Nanobody swaps against a methylated-DNA-[protein]-cysteine S-methyltransferase domain

Target sequence: MTSLEQPPDSAPGRDPAGFGGLVAAVVRAIPAGRVLSYGDIAELLERGGPRQVAAVMAAGAPGTAGWPWWRVVRADGSLPERLRPAALAEYRAEGTPLRAAADRPDMRRARWTPDAGELGELDRLHAALSVRRDPMDA

Starting nanobody: EVQLVESGGGLVQPGGSLRLSCAASGGTSSTNNMGWFRQAPGKEREFVAAILRALGYTAYADSVKGRFTISADNSKNTAYLQMNSLKPEDTAVYYCAKIRFPYLSDWGQGTLVTVSS

A model of the two together, with the target as the first chain:
Amino acid sequence: MTSLEQPPDSAPGRDPAGFGGLVAAVVRAIPAGRVLSYGDIAELLERGGPRQVAAVMAAGAPGTAGWPWWRVVRADGSLPERLRPAALAEYRAEGTPLRAAADRPDMRRARWTPDAGELGELDRLHAALSVRRDPMDA
Amino acid sequence: EVQLVESGGGLVQPGGSLRLSCAASGGTSSTNNMGWFRQAPGKEREFVAAILRALGYTAYADSVKGRFTISADNSKNTAYLQMNSLKPEDTAVYYCAKIRFPYLSDWGQGTLVTVSS
């Protein structure tokens, strides 16, 4: 046995976890009681579109075990019908603002708009995760 | 890779104004999701302002709310920080950063703002 298993090296200028991993990182960052749409995630990553994000949500990706999938919804706050009962349970547990019909998040109130504290954490998170940026960080 | 270059820092009296610029080039050089941070001597770097244009949203640290305004012009690949009613405690090196939420992917070199009489 002499084969060195080489994981794919992170190429300069590319994400270190691939698109699915970046989607998972955004999804895990959404706090309880808040949601984002598929389009919101694509716009925040500046990569792909809502369809590609939805594909990651449907198929899963590295880092998606136990992730808060119910916090990612269509632009109108809806999810596929079969997921609705489980998602509603999570919204009630988390205090997610719901429409009057209580069938899905009220996107005007539930859409995540990171506050100054959450945005301040980005600096700490970058340093901890060693996101590709500065060779001297290695 | 995105290169970020800040400019517009300098010495200003209390109550004065400055406008900082952050020019982005290379790679994905859009200014849709940008932040400003600052670091005063002997202190940790702190958040100042962010624009998340994709969400139609801006945010500010409480200490600068009402005095600072972040904006961006994608046709020039430049983000701005308009700083009004400056105070001595605003003295710091100001850095812009590219946000790829939930990460900061690229940083500028910084521009010094000194507020003193």

The target is a methylated-DNA-[protein]-cysteine S-methyltransferase DNA binding domain-containing protein from Actinomycetes. Its site combines hydrophobic helix residues (A25, V26, L44, L119, L122), acidic residues (D40, E43, E46, D123) and a loop running from R111 to D115. The binder is a 117-residue nanobody, numbered sequentially rather than by an antibody scheme.

All structures and effects on binding here are computed, and none has been checked by experiment. Each variant is made from the baseline, the best design so far, and compared with it.

1. N33R, in CDR1, ranks far worse. The original asparagine hydrogen-bonds to the target's E46 and to the backbone of E43, whereas the arginine variant has no reliable pose. A positive charge might seem suited to these acidic neighbors, but the long side chain probably cannot reproduce asparagine's close fit.

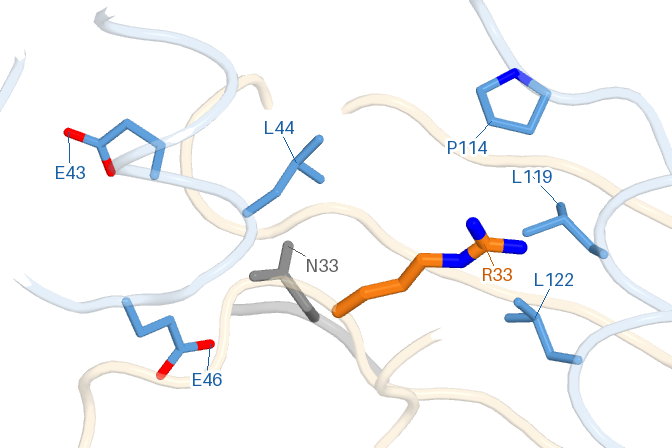
N33R laid onto the earlier pose near target E43, L44 and E46, with the old side chain gray, the new one orange and target residues blue. These views use one predicted model apiece and draw its polar contacts as dashes; the description keeps to bonds found in a majority of the models.

2. S30N, also in CDR1, leaves the ranking essentially unchanged. Serine hydrogen-bonds to target E46, while asparagine only grazes it in this model. That bond seems to count for little alone, and the baseline keeps serine.

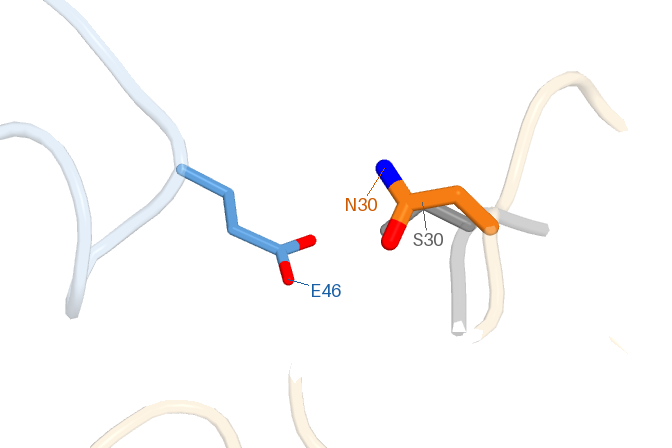
S30N beside target E46.

3. With P102Q in CDR3, the design underperforms badly in silico. Proline rests against the target's A25, V26 and L125, and the glutamine variant cannot be placed with confidence. A compact, nonpolar ring suits such a surface and also restrains the loop, so either property could be what is missed.

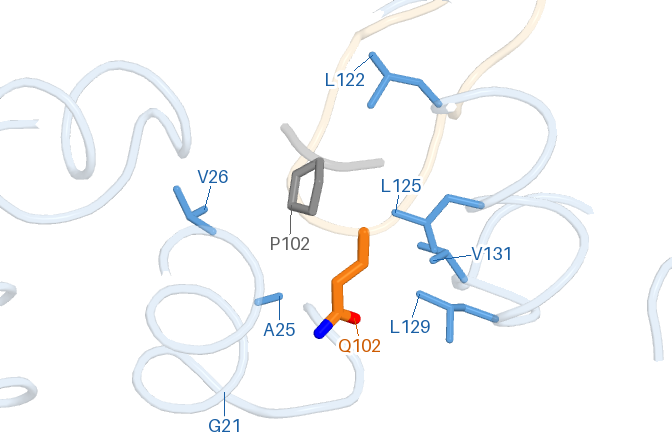
P102Q laid onto the earlier pose near target A25, V26 and L125.

4. N32S, Y57F and L104A together rank far worse, and no dependable pose emerges. In the baseline, N32 of CDR1 brushes target E46, and Y57 of CDR2 lies against T113 and P114, hydrogen-bonding to the latter's backbone. L104 of CDR3 packs against target L122 and D123, with a backbone hydrogen bond to H126. The swaps remove a hydroxyl and trim two side chains, but their effects cannot be separated.

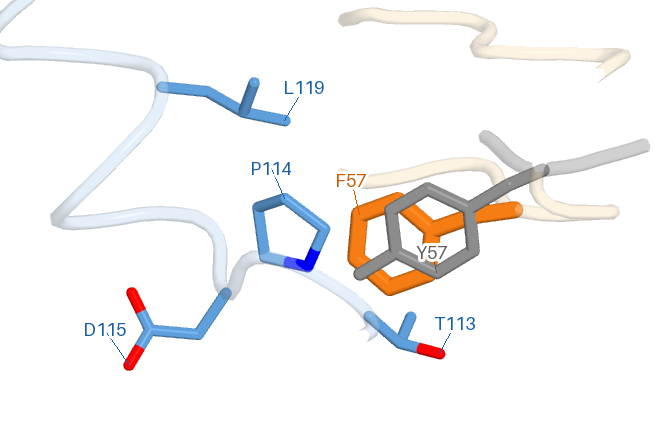
Y57F near target T113, P114, D115 and L119.

5. N32R, L52E and L55G together rank about level with the baseline. Originally, CDR2's L52 covers target P114, while L55 packs against D40, L44 and R111 and hydrogen-bonds to R111 through its backbone. The variant docks differently: E52 meets target P85, A86 and A89, R32 skims A89 instead of E46, and G55 has no lasting contact. A tie in another pose says little about what the original site tolerates, and the swaps are dropped.

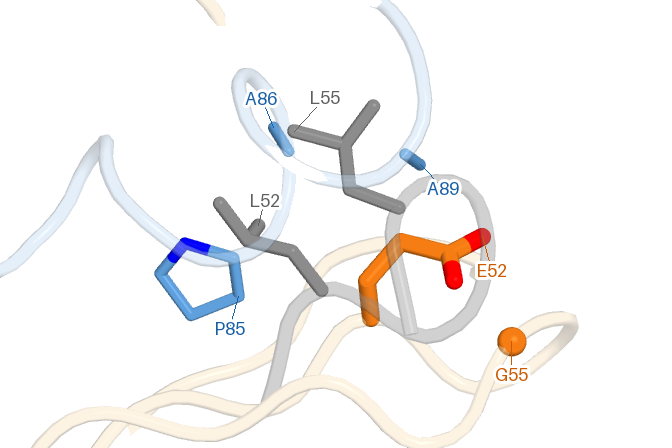
L52E and L55G near target P85, A86 and A89, with the old binder laid onto the new pose.

6. The CDR3 swap Y103S underperforms in silico. Tyrosine reaches the target's L22, L125 and L129, whereas serine contacts only H126, and the binder's neighboring P102 loses L125. In this background, so short a side chain may leave too much of the leucine patch uncovered.

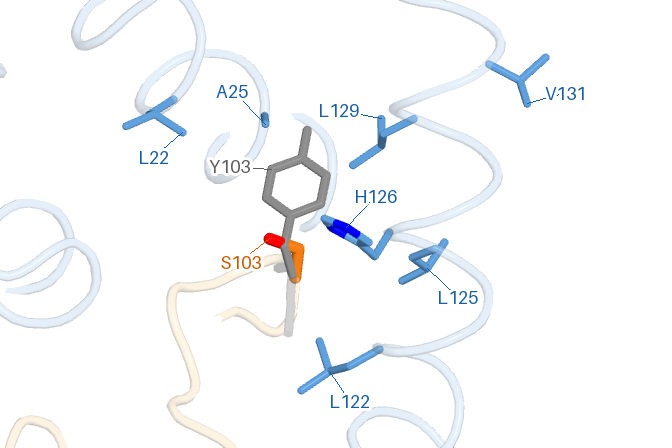
Y103S among target L22, L125, H126 and L129.

7. L104I ranks better and becomes the baseline. Isoleucine retains leucine's packing against target L122 and D123 and the backbone hydrogen bond to H126, and now packs against H126 too. The two residues match in size and are both hydrophobic, so the gain probably comes from shape: branching closer to the backbone may fit this helix more snugly.

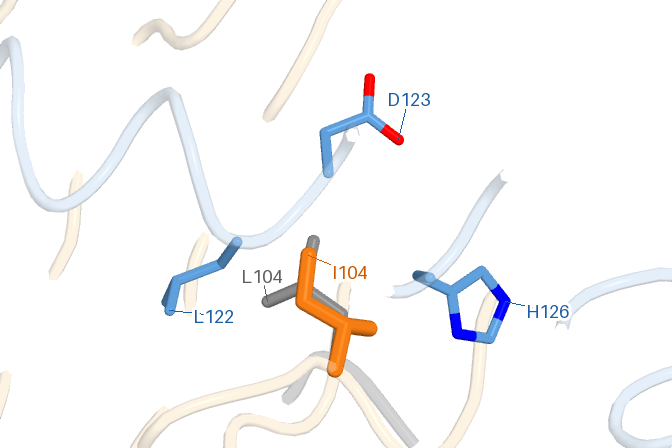
L104I against target L122, D123 and H126.

8. Y57K makes no appreciable difference to the ranking and is not kept. Lysine only brushes target T113 and P114, giving up tyrosine's packing and its hydrogen bond to the P114 backbone. Those interactions look substantial in the structure, yet they appear dispensable.

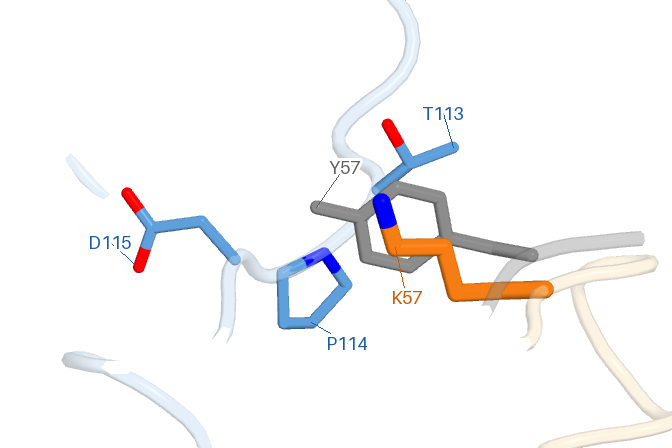
Y57K beside target T113, P114 and D115.

9. Combining T28N in CDR1 with R100K and S105F in CDR3 gives a variant that ranks far worse. N28 turns a glancing contact with target E46 into a hydrogen bond. However, R100's light contact with target L44 and L45 disappears, as does S105's with H126, and the binder's I104 comes away from D123. The CDR3 swaps may unsettle the loop, though these modest changes do not readily explain so large a drop or single out a cause.

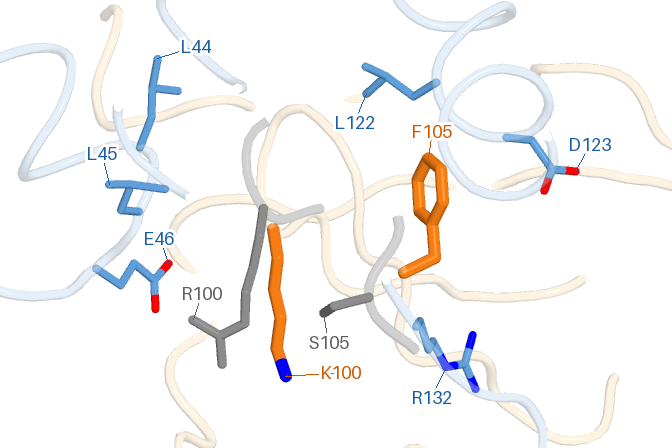
S105F and R100K near target L44, L45, E46, L122 and D123.

10. K98R, F101I and I104T, all in CDR3, underperform by a wide margin in silico. R98 preserves the salt bridge to target E46. I101 still meets target L44, W112 and L122 but misses P114, which phenylalanine reached. T104 keeps the backbone hydrogen bond to H126 while losing isoleucine's packing. Elsewhere, the binder's I99 loses L122 and its Y103 loses L125. Thinner hydrophobic contact is a likely explanation, although no one swap can be blamed.

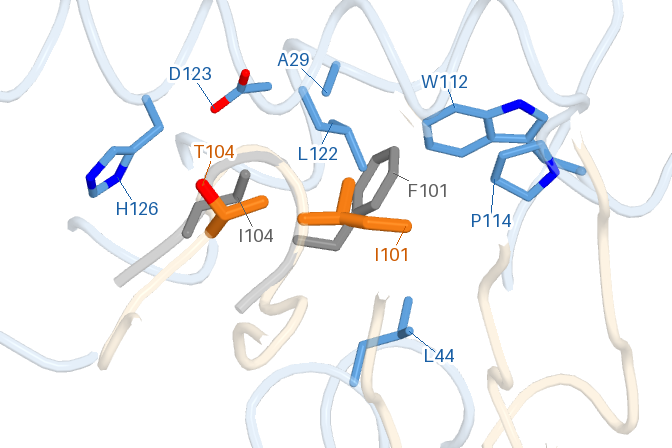
F101I and I104T near target L44, W112, P114, L122, D123 and H126.

11. The variant carrying N33E, Y57P and A59W ranks far worse and yields no trustworthy pose. N33E puts a negative charge where asparagine bonded to the target's acidic E43 and E46. Y57P constrains the CDR2 backbone, and A59W adds a large ring where alanine just reached target P114 and L119. Repulsion, distortion and crowding are all plausible, and this variant cannot distinguish them.

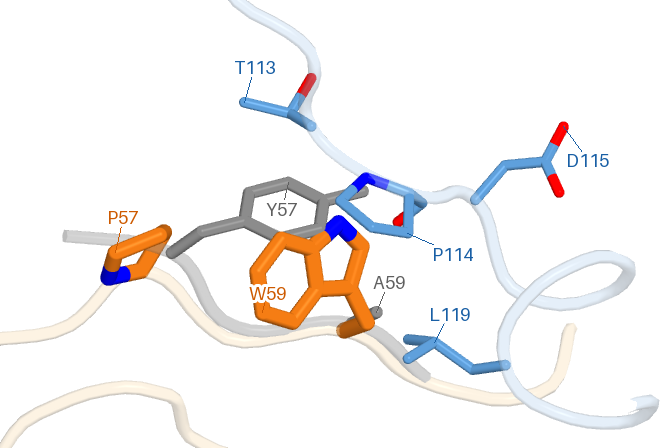
A59W and Y57P laid onto the earlier pose near target T113, P114, D115 and L119.

12. Y57S outperforms the baseline in silico and is carried forward. Serine merely grazes target T113, so tyrosine's packing and its hydrogen bond to P114 are gone. The binder's Y103 also loses target L125, and I104 loses D123. The contacts do not explain the improvement, but together with Y57K it suggests that this position needs no aromatic ring.

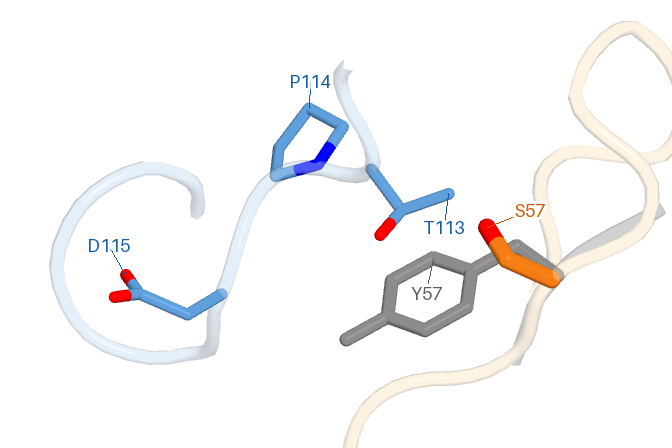
Y57S beside target T113, P114 and D115.

13. P102R ranks far worse. Proline sits against target A25 and V26, but arginine retains only A25, and the pose shifts. The binder's F101 picks up A25 and V26, and its N33 gains a hydrogen bond to the L44 backbone. Meanwhile, framework R45 loses its salt bridge to target D123, and framework F47 leaves A116 and L119. As with glutamine, a long polar side chain seems a poor substitute for proline, here with consequences across the interface.

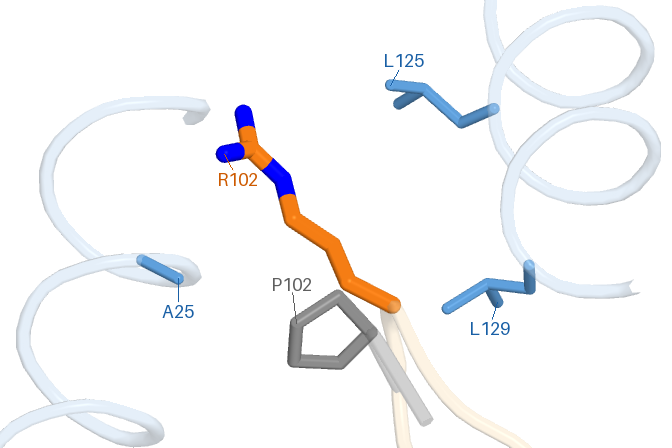
P102R near target A25, L125 and L129, with the old binder laid onto the new pose.

14. S30N, A59T and Y103Q jointly rank better, giving a new baseline. N30 hydrogen-bonds to target E46, as serine did. In CDR2, T59 packs against target D115, A116 and L119, where alanine made only faint contact. Q103 gives up tyrosine's packing on L22 and L129 and just skims L122 and L129, while the binder's F101 trades L119 for V26. Threonine's modest extra bulk may fill a gap, but no swap can take the credit alone. S30N was neutral by itself earlier, and the result shows that Y103 can be replaced in this combination.

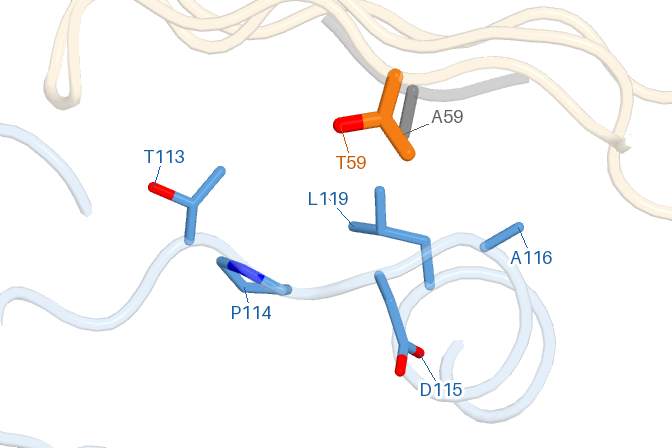
A59T near target P114, D115, A116 and L119.

15. I104L, restoring the starting residue, underperforms in silico. Both side chains pack against target L122 and D123 in these models, but with leucine the binder's F47 loses G120 and its I99 loses L122. Isoleucine, now favored in two backgrounds, may help seat the surrounding residues, and it stays.

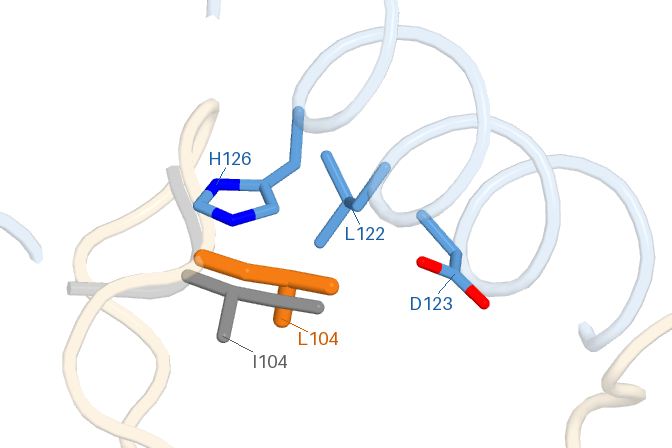
I104L against target L122, D123 and H126.

The best design is variant 14, which carries S30N, Y57S, A59T, Y103Q and L104I. It ranks far better than the starting nanobody, and its interface is predicted with confidence.

Final sequence: EVQLVESGGGLVQPGGSLRLSCAASGGTSNTNNMGWFRQAPGKEREFVAAILRALGSTTYADSVKGRFTISADNSKNTAYLQMNSLKPEDTAVYYCAKIRFPQISDWGQGTLVTVSS

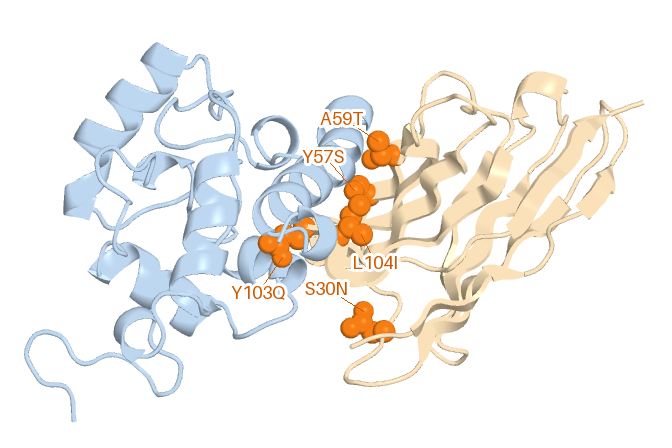
The final complex, with the target pale blue, the binder pale orange and the side chains that differ from the start as orange spheres.

For this target, the predictions favor a hydrophobic CDR3 core. The binder's F101 spans target V26, L44, W112, P114 and L122, with I99 also on L122, although neither was tested alone. The evidence is firmer for proline at 102, against A25 and V26, and for isoleucine over leucine at 104, against L122 and D123.

Around that core, the modeled interface pairs polar and basic side chains with the target's acids. Binder N30 and N33 hydrogen-bond to E46, K98 and R100 form salt bridges with it, and framework R45 pairs with D123. Binder L52 and L55 cover target P114, and F47 lies across A116, L119 and G120. Small side chains do well beside the target's loop, with serine favored at 57 and threonine at 59 as part of a combination.

The predictions argue against arginine at 33, long polar residues at 102 and serine alone in place of Y103. More tentatively, since the swaps came in groups, they also discourage a negative charge at 33, a large ring at 59 and smaller side chains at 101 and 104.